Tuning a minibinder for a thioredoxin domain-containing protein

The starting design is a helical minibinder of 65 residues, and it has no reliably predicted way of sitting on its target, a thioredoxin domain-containing protein.

Target sequence: MRKRFLFTALALFFLATAESFAQALQRHNLVPEINLPQPNGEKLALSSLRGKYVLVDFWASWCMPCKKENKYLKQAYKEFKGKNFVILSVSIDRPKDKDTWQDAIKIEGMVWHNVWDSDGKTAEKYGVTSIPAPFLIDPEGNLLSQGDNLRANDLMKTLKKYIK

Starting binder sequence: MTKEEKFEKERKKIIELYEKYKGRIKNPKIFKFFEELIKVIKSSESNEGYFKMFEYFFDRYILKR

A model of the two together, with the target as the first chain:
Amino acid sequence: MRKRFLFTALALFFLATAESFAQALQRHNLVPEINLPQPNGEKLALSSLRGKYVLVDFWASWCMPCKKENKYLKQAYKEFKGKNFVILSVSIDRPKDKDTWQDAIKIEGMVWHNVWDSDGKTAEKYGVTSIPAPFLIDPEGNLLSQGDNLRANDLMKTLKKYIK
Amino acid sequence: MTKEEKFEKERKKIIELYEKYKGRIKNPKIFKFFEELIKVIKSSESNEGYFKMFEYFFDRYILKR
């Protein structure tokens, strides 16, 4: 009687919490917030971009591999900007390089959203240990893909997989 | 001090700092990243961008400064 009652209570508990468990897993896929200044000083929040696919691009003005990736980012921007897609470039340039960062945006033709992680805390929350470091975020703020799947020729393949 | 002398001084400083503290690196992927980065910094392909990459990530993840 004790074992049968306990087993039944555990089964009902699991059935009642199945949706809550799925929601908990969904929350674990939610990426950290970004709320950082743009070149004009006004902050832009990742949460303000809900409803859109967001390619987050961690880079720096001193990063030569990041400059190599810009041609692929421009291609993605051109092809997907009308398909509920935006790019959010997050610079890890330190305060001493603020002017270099702003100049690099112009020189590299980075016409999409640009924000500045001057204290490096946002990159740290994302676990960024090298750059370029791309992350693809769905319209609900959940991580879809990161890393090499979003680099070079694989960027367009991955975007076409998720963005119709 | 000339630009070349500043560059070589910073290269030497980075190499010495890495050798002193590389034993703190517990994650094999992070260790491999820094090993590859130091190889480039030692090479003729080195530039100030690689110095800044080293400083940024080594300070934050290894020295925690």

All structures and outcomes here come from computation, and none from experiment. Each candidate carries one or more binder mutations and is compared with the baseline, the best design up to that point.

Problem: What does Lys52Trp+Met53Ile+Phe57Tyr+Tyr61His, all in the third helix, do to the starting design?

Solution: The candidate underperforms in silico. It trades a positive charge for a bulky ring, a flexible chain for a branched one, and two aromatic groups for more polar ones. Its placement remains uncertain, so contacts cannot explain the loss.

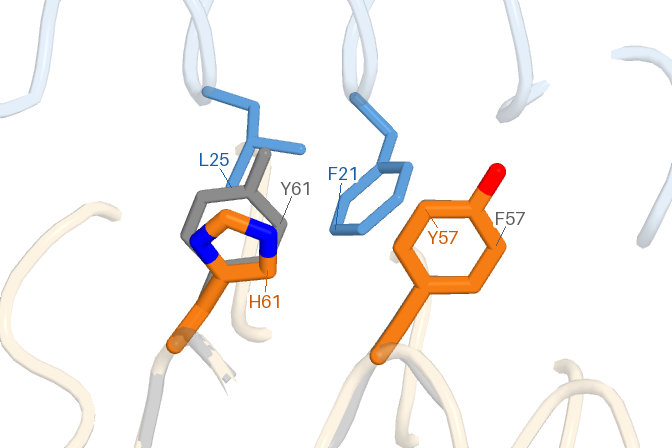
Phe57Tyr and Tyr61His are overlaid near target Phe21 and Leu25, with old side chains gray, new ones orange and target residues blue. Throughout, dashed lines are the polar contacts of just the one model drawn; the text counts only contacts that most of the models share.

Problem: How does Tyr56Glu, in the same helix, fare alone?

Solution: The modelled interaction gets weaker. Replacing an aromatic ring with a carboxylate may remove useful packing surface, but neither version docks clearly enough to confirm that.

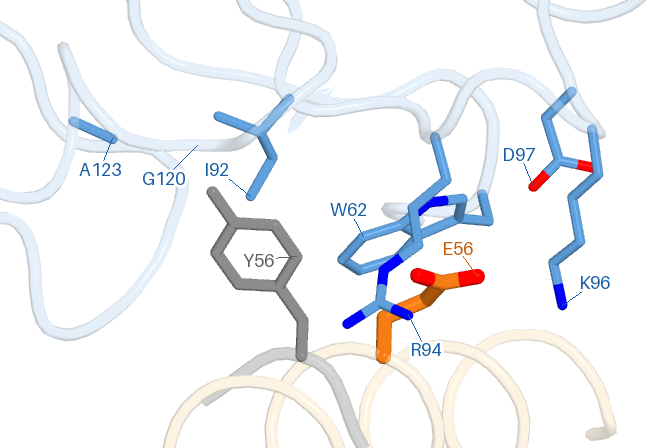
Tyr56Glu is shown with target residues including Trp62, Ile92 and Arg94.

Problem: What follows from Tyr56Leu+Phe57Tyr+Asp59Tyr+Tyr61Ile, toward the end of that helix?

Solution: This candidate is predicted to bind more weakly. Rearranging the aromatic groups and removing a negative charge produces no definite binding position, and the separate effects are unknown. The starting design remains the baseline.

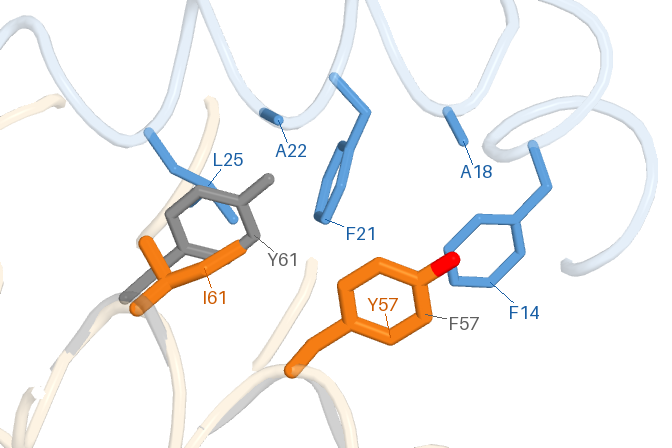
Phe57Tyr and Tyr61Ile are overlaid near target residues including Phe14, Phe21 and Leu25.

Problem: What happens with Tyr61Leu, late in the third helix?

Solution: The modelled interaction gets much stronger, and this becomes the baseline. The binder now docks in a defined way, with its Leu61 against target Thr129. Leucine is smaller than tyrosine and has no hydroxyl, so it may fit better beside the threonine methyl group. Histidine and isoleucine came with other mutations here, so their own merits are unclear.

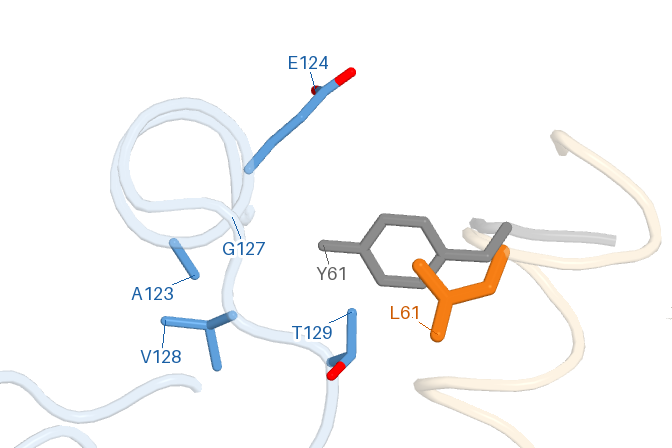
Tyr61Leu appears beside target residues including Val128 and Thr129.

Problem: How does the third helix respond to Gly49Asp+Lys52Ser+Asp59Gln+Leu61Tyr?

Solution: The set is expected to reduce affinity sharply, and the docking becomes uncertain. In the baseline, binder Lys52 forms a salt bridge with target Asp97, and binder Asp59 forms one with target Arg94. Neutral replacements cannot keep these charge pairs, although restoring tyrosine at binder position 61 might alone explain the loss.

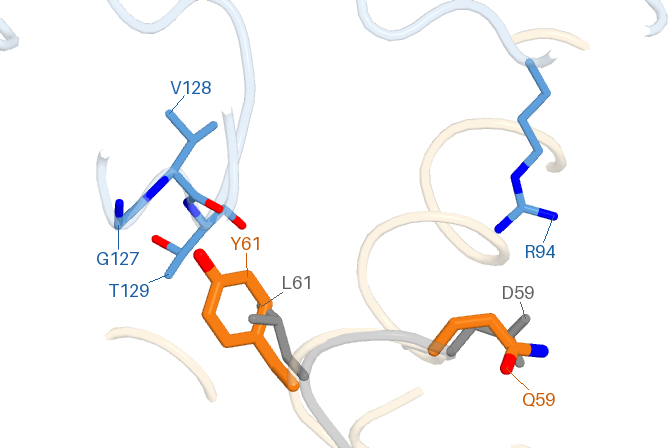
Leu61Tyr and Asp59Gln are overlaid near target Arg94, Gly127, Val128 and Thr129.

Problem: What about Gly49Asp+Glu55Tyr+Phe57Tyr+Leu61Tyr, along the same helix?

Solution: It underperforms badly in silico and loses its defined placement. Binder Gly49 and Glu55 only graze target Trp62 and Arg94, respectively, whereas binder Phe57 nestles among target Ile92, Val128, Thr129, Ser130 and Ile131. An added hydroxyl could crowd that site, but the simultaneous loss of binder Leu61 prevents assigning blame.

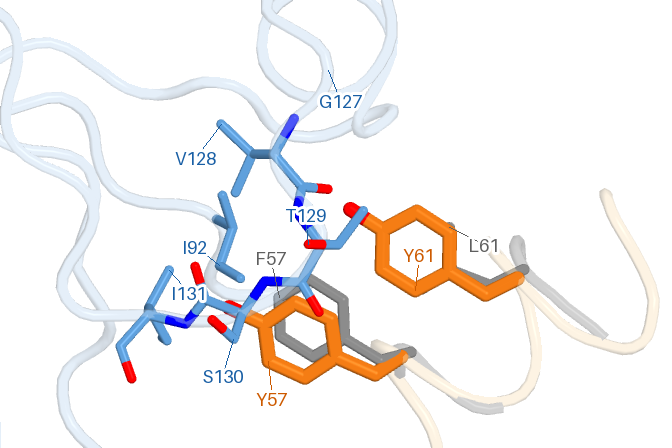
Phe57Tyr and Leu61Tyr are overlaid near target residues including Ile92, Thr129 and Ile131.

Problem: What does Phe57Thr, in the third helix, do by itself?

Solution: Predicted binding is far weaker, with no dependable docking. Small, polar threonine probably cannot fill the space that the phenyl ring occupies between target Ile92 and the target loop from Val128 to Ile131.

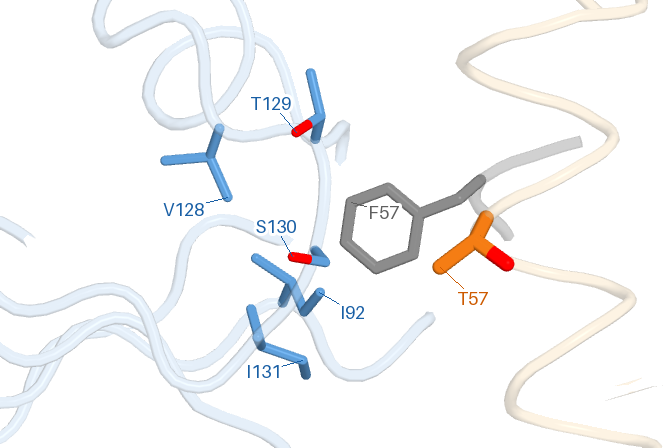
Phe57Thr is shown with target Ile92 and Val128 through Ile131.

Problem: How does Ser44Pro, in a binder loop, affect the interaction?

Solution: The modelled interaction is about the same, and the mutation is not kept. Proline restricts the backbone, but neither residue makes lasting contact with the target, which may explain the tolerance.

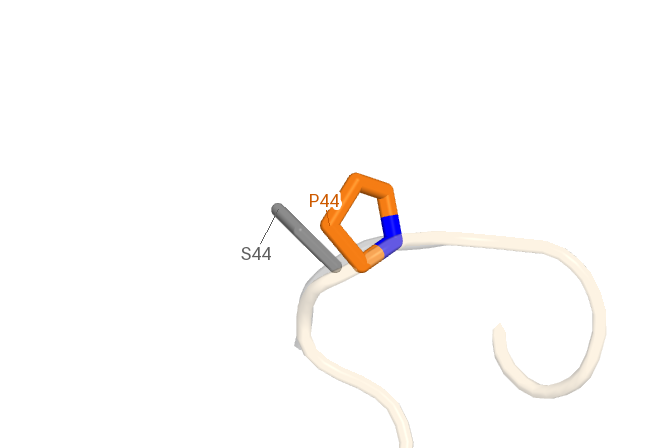
Ser44Pro is shown with no target residue close enough to draw.

Problem: What is the effect of Met53Gln, in the third helix?

Solution: It is expected to reduce affinity. Both side chains lie against target Trp62, so the contact survives while its chemistry changes. Methionine's nonpolar, polarizable thioether probably suits the indole ring better than an amide that prefers water.

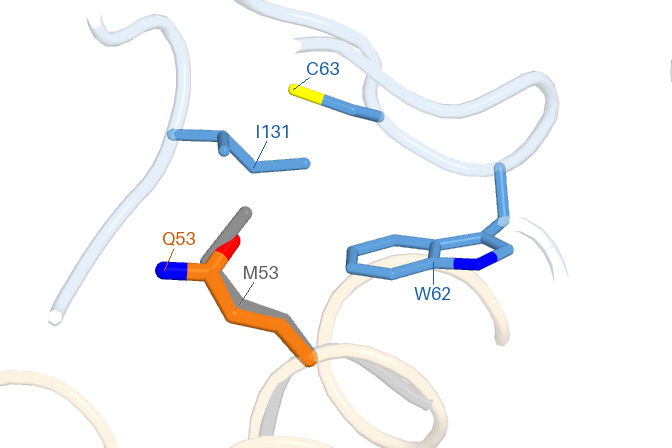
Met53Gln appears with target Trp62, Cys63 and Ile131.

Problem: Where does Ile15Leu, in the first helix, leave the design?

Solution: It performs about equally in silico, so the baseline stays. Neither residue steadily engages the target, and the binder seems to accommodate either hydrophobic shape.

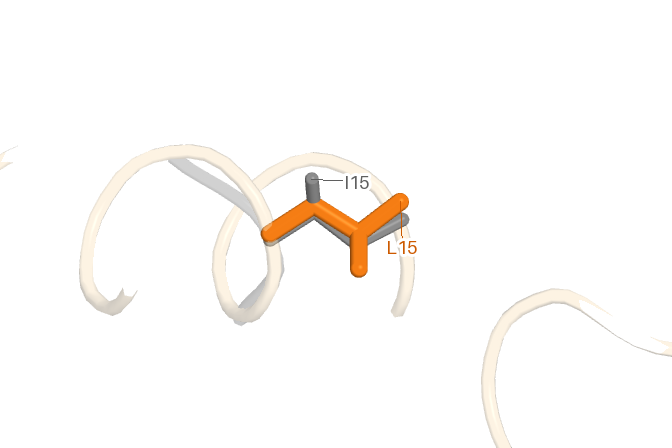
Ile15Leu is shown with no target residue in drawing range.

Problem: What comes of Phe33Thr+Lys52Trp+Phe57Tyr+Asp59Ile, spanning the second and third helices?

Solution: The modelled interaction gets much weaker, and the binder cannot be placed reliably. The mutations remove the charges that pair with target Asp97 and Arg94, take away a ring resting on target Ser130, and alter the ring beside target Ile92. Any of these could contribute.

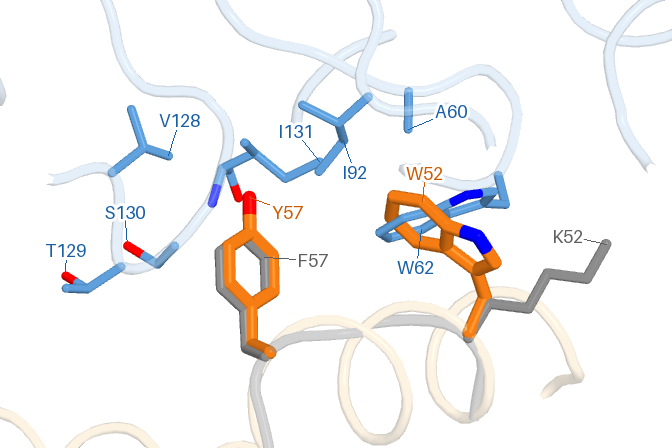
Phe57Tyr and Lys52Trp are overlaid near target residues including Trp62, Ile92 and Ile131.

Problem: How does Lys52Phe, in the third helix, perform on its own?

Solution: The candidate is predicted to bind far more weakly and has no settled position. Binder Lys52 lies along target Trp62 while its charged tip pairs with target Asp97. Phenylalanine offers nonpolar surface but no charge, suggesting that lysine's combination of reach, flexibility and charge matters.

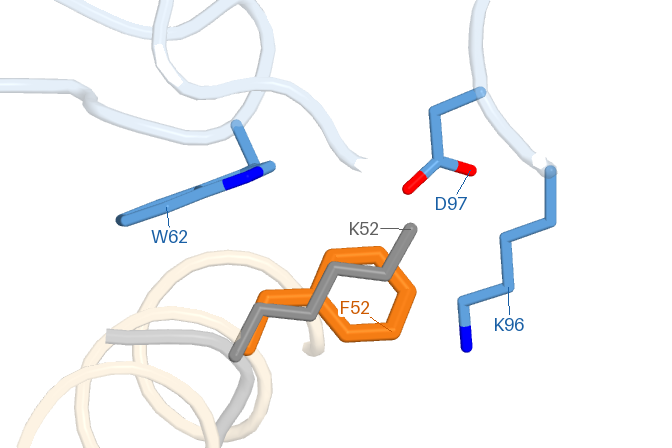
Lys52Phe appears with target Trp62, Lys96 and Asp97.

Problem: What does Phe57Ile do in the same helix?

Solution: It underperforms by a wide margin in silico, and the docking turns unreliable. Hydrophobicity alone seems insufficient for the site around target Ile92 and Ile131. Isoleucine and threonine both branch near the backbone and lack a broad, flat ring, which may explain their shared outcome.

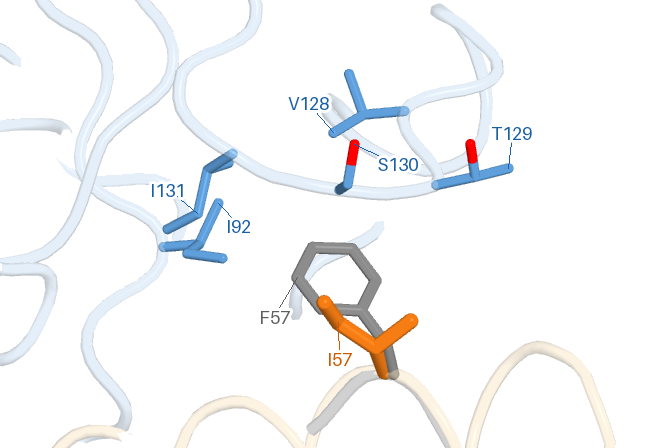
Phe57Ile is overlaid near target Ile92 and Val128 through Ile131.

Problem: What results from Ile14Phe, in the first helix?

Solution: A large drop in affinity is expected, and the placement becomes doubtful. Binder Ile14 has no persistent target contact, so the interface offers no explanation. The larger ring might disturb the binder's own helix packing.

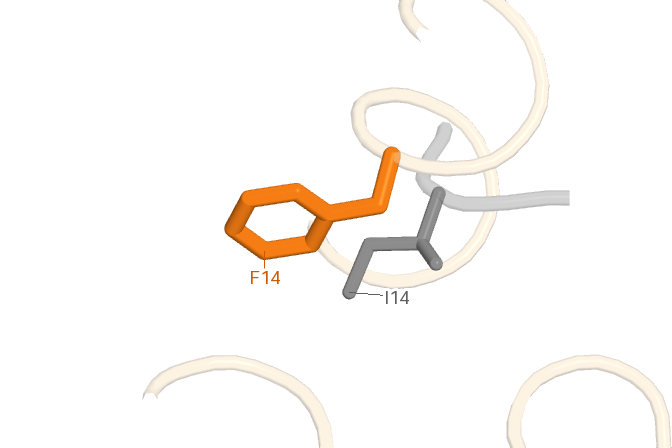
Ile14Phe is shown with no target residue near enough to include.

Problem: How does Gly49Arg, early in the third helix, turn out?

Solution: The modelled interaction weakens greatly, leaving no clear binding position. Binder Gly49 just brushes target Trp62, and a long, charged side chain may not fit where the helix approaches that ring.

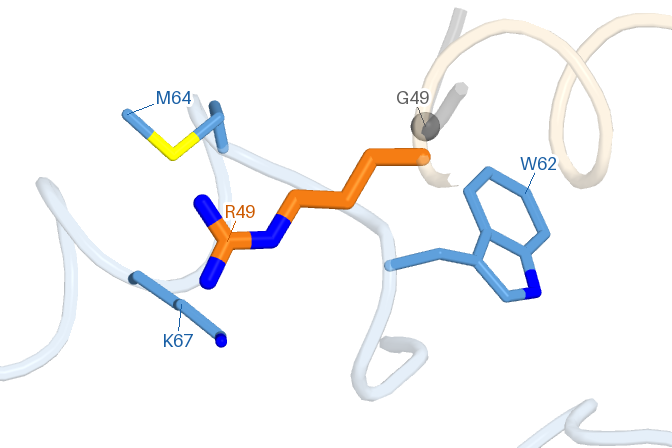
Gly49Arg appears with target Trp62, Met64 and Lys67.

Problem: What does Phe33Asn, in the second helix, bring about?

Solution: The candidate is predicted to bind more tightly and becomes the baseline. The old ring rests on target Ser130, while asparagine makes only light contact with target Thr129 and Ser130. A small amide may suit these hydroxyl-bearing residues better, even with less packing.

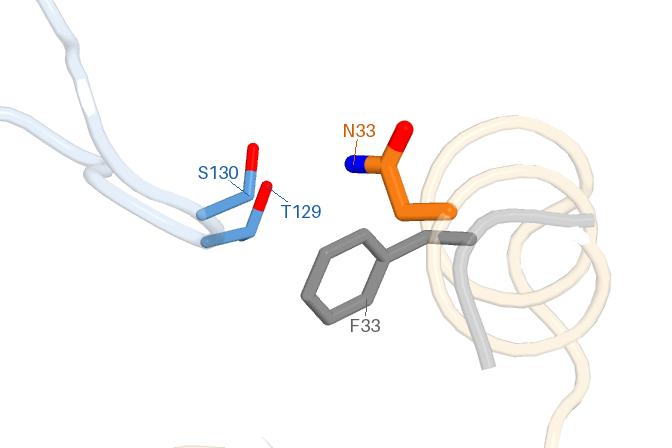
Phe33Asn is shown beside target Thr129 and Ser130.

Problem: How does Asn47Gln+Met53Glu+Tyr56Leu+Leu61Tyr, in the third helix and the preceding loop, compare?

Solution: It underperforms heavily in silico, with no trustworthy placement. Binder Asn47 only skims target Met64, but the other positions are more involved. A charge replaces the methionine against target Trp62 and Cys63, the ring against target Trp62, Ile92 and Arg94 disappears, and tyrosine returns beside target Thr129. Their individual costs cannot be separated.

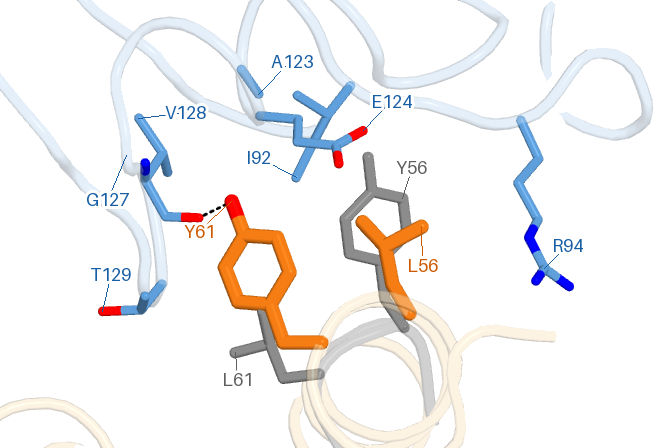
Tyr56Leu and Leu61Tyr appear with target residues including Ile92, Arg94 and Thr129.

Problem: What happens with Glu16Arg+Ile25Leu+Ser46Ala+Asn47Asp, in the first helix and the loops?

Solution: This candidate outperforms the baseline in silico and replaces it. Binder positions 16, 25 and 46 have no sustained target contact before or after, and position 47 keeps its glancing contact with target Met64. The contacts do not explain the gain. Changes in loop shape or charge distribution are possible causes, but no single mutation can be credited.

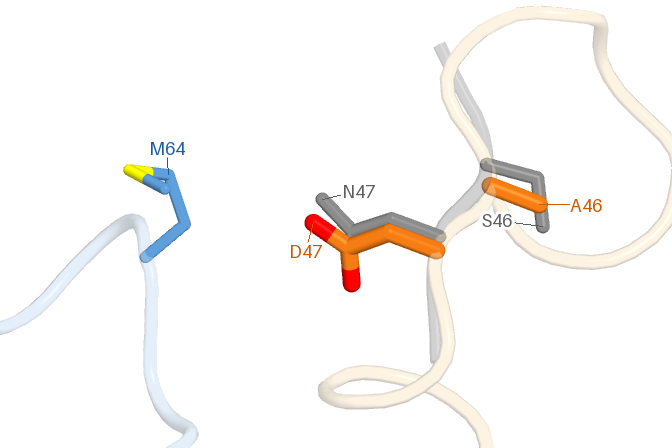
Asn47Asp and Ser46Ala are shown with target Met64.

The best design overall carries Glu16Arg+Ile25Leu+Phe33Asn+Ser46Ala+Asn47Asp+Tyr61Leu. It has a confidently modelled interface and is predicted to bind far more tightly than the starting design.

Final binder sequence: MTKEEKFEKERKKIIRLYEKYKGRLKNPKIFKNFEELIKVIKSSEADEGYFKMFEYFFDRLILKR

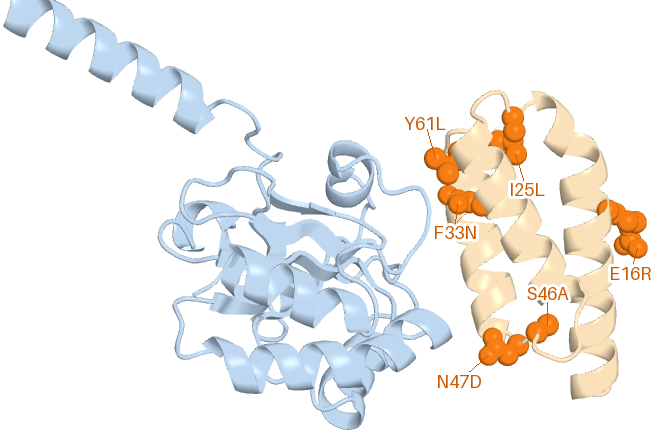
The whole final complex shows the target in pale blue and the binder in pale orange, with side chains that differ from the start as orange spheres.

Against this target, the predictions favor an interface carried mainly by the binder's third helix. They favor leucine at binder position 61 against target Thr129, phenylalanine at 57 between target Ile92 and the Val128 to Ile131 loop, and a flexible, nonpolar methionine at 53 against target Trp62 and Cys63. Binder Tyr56 spans target Trp62, Ile92 and Arg94, and every candidate replacing it underperforms in silico. Binder Tyr50 and Ile30 add packing against target Pro65 and Thr129, respectively, though neither is tested by mutation.

Around this core, the models favor complementary polar groups. Binder Lys52 pairs with target Asp97, and binder Asp59 with target Arg94, although the aspartate is never changed alone. A small amide is preferred to a phenyl ring at binder position 33, where asparagine hydrogen-bonds to target Thr129 in the final complex. Binder Arg60 hydrogen-bonds to the backbone of target Asp119, despite lying near the like charge of target Arg94.

The predictions disfavor tyrosine at binder position 61, threonine or isoleucine at 57, glutamine at 53, phenylalanine at 52 and arginine in place of glycine at 49. They also disfavor phenylalanine at binder position 14, a reminder that a residue without steady target contact can still matter greatly to the modelled interaction.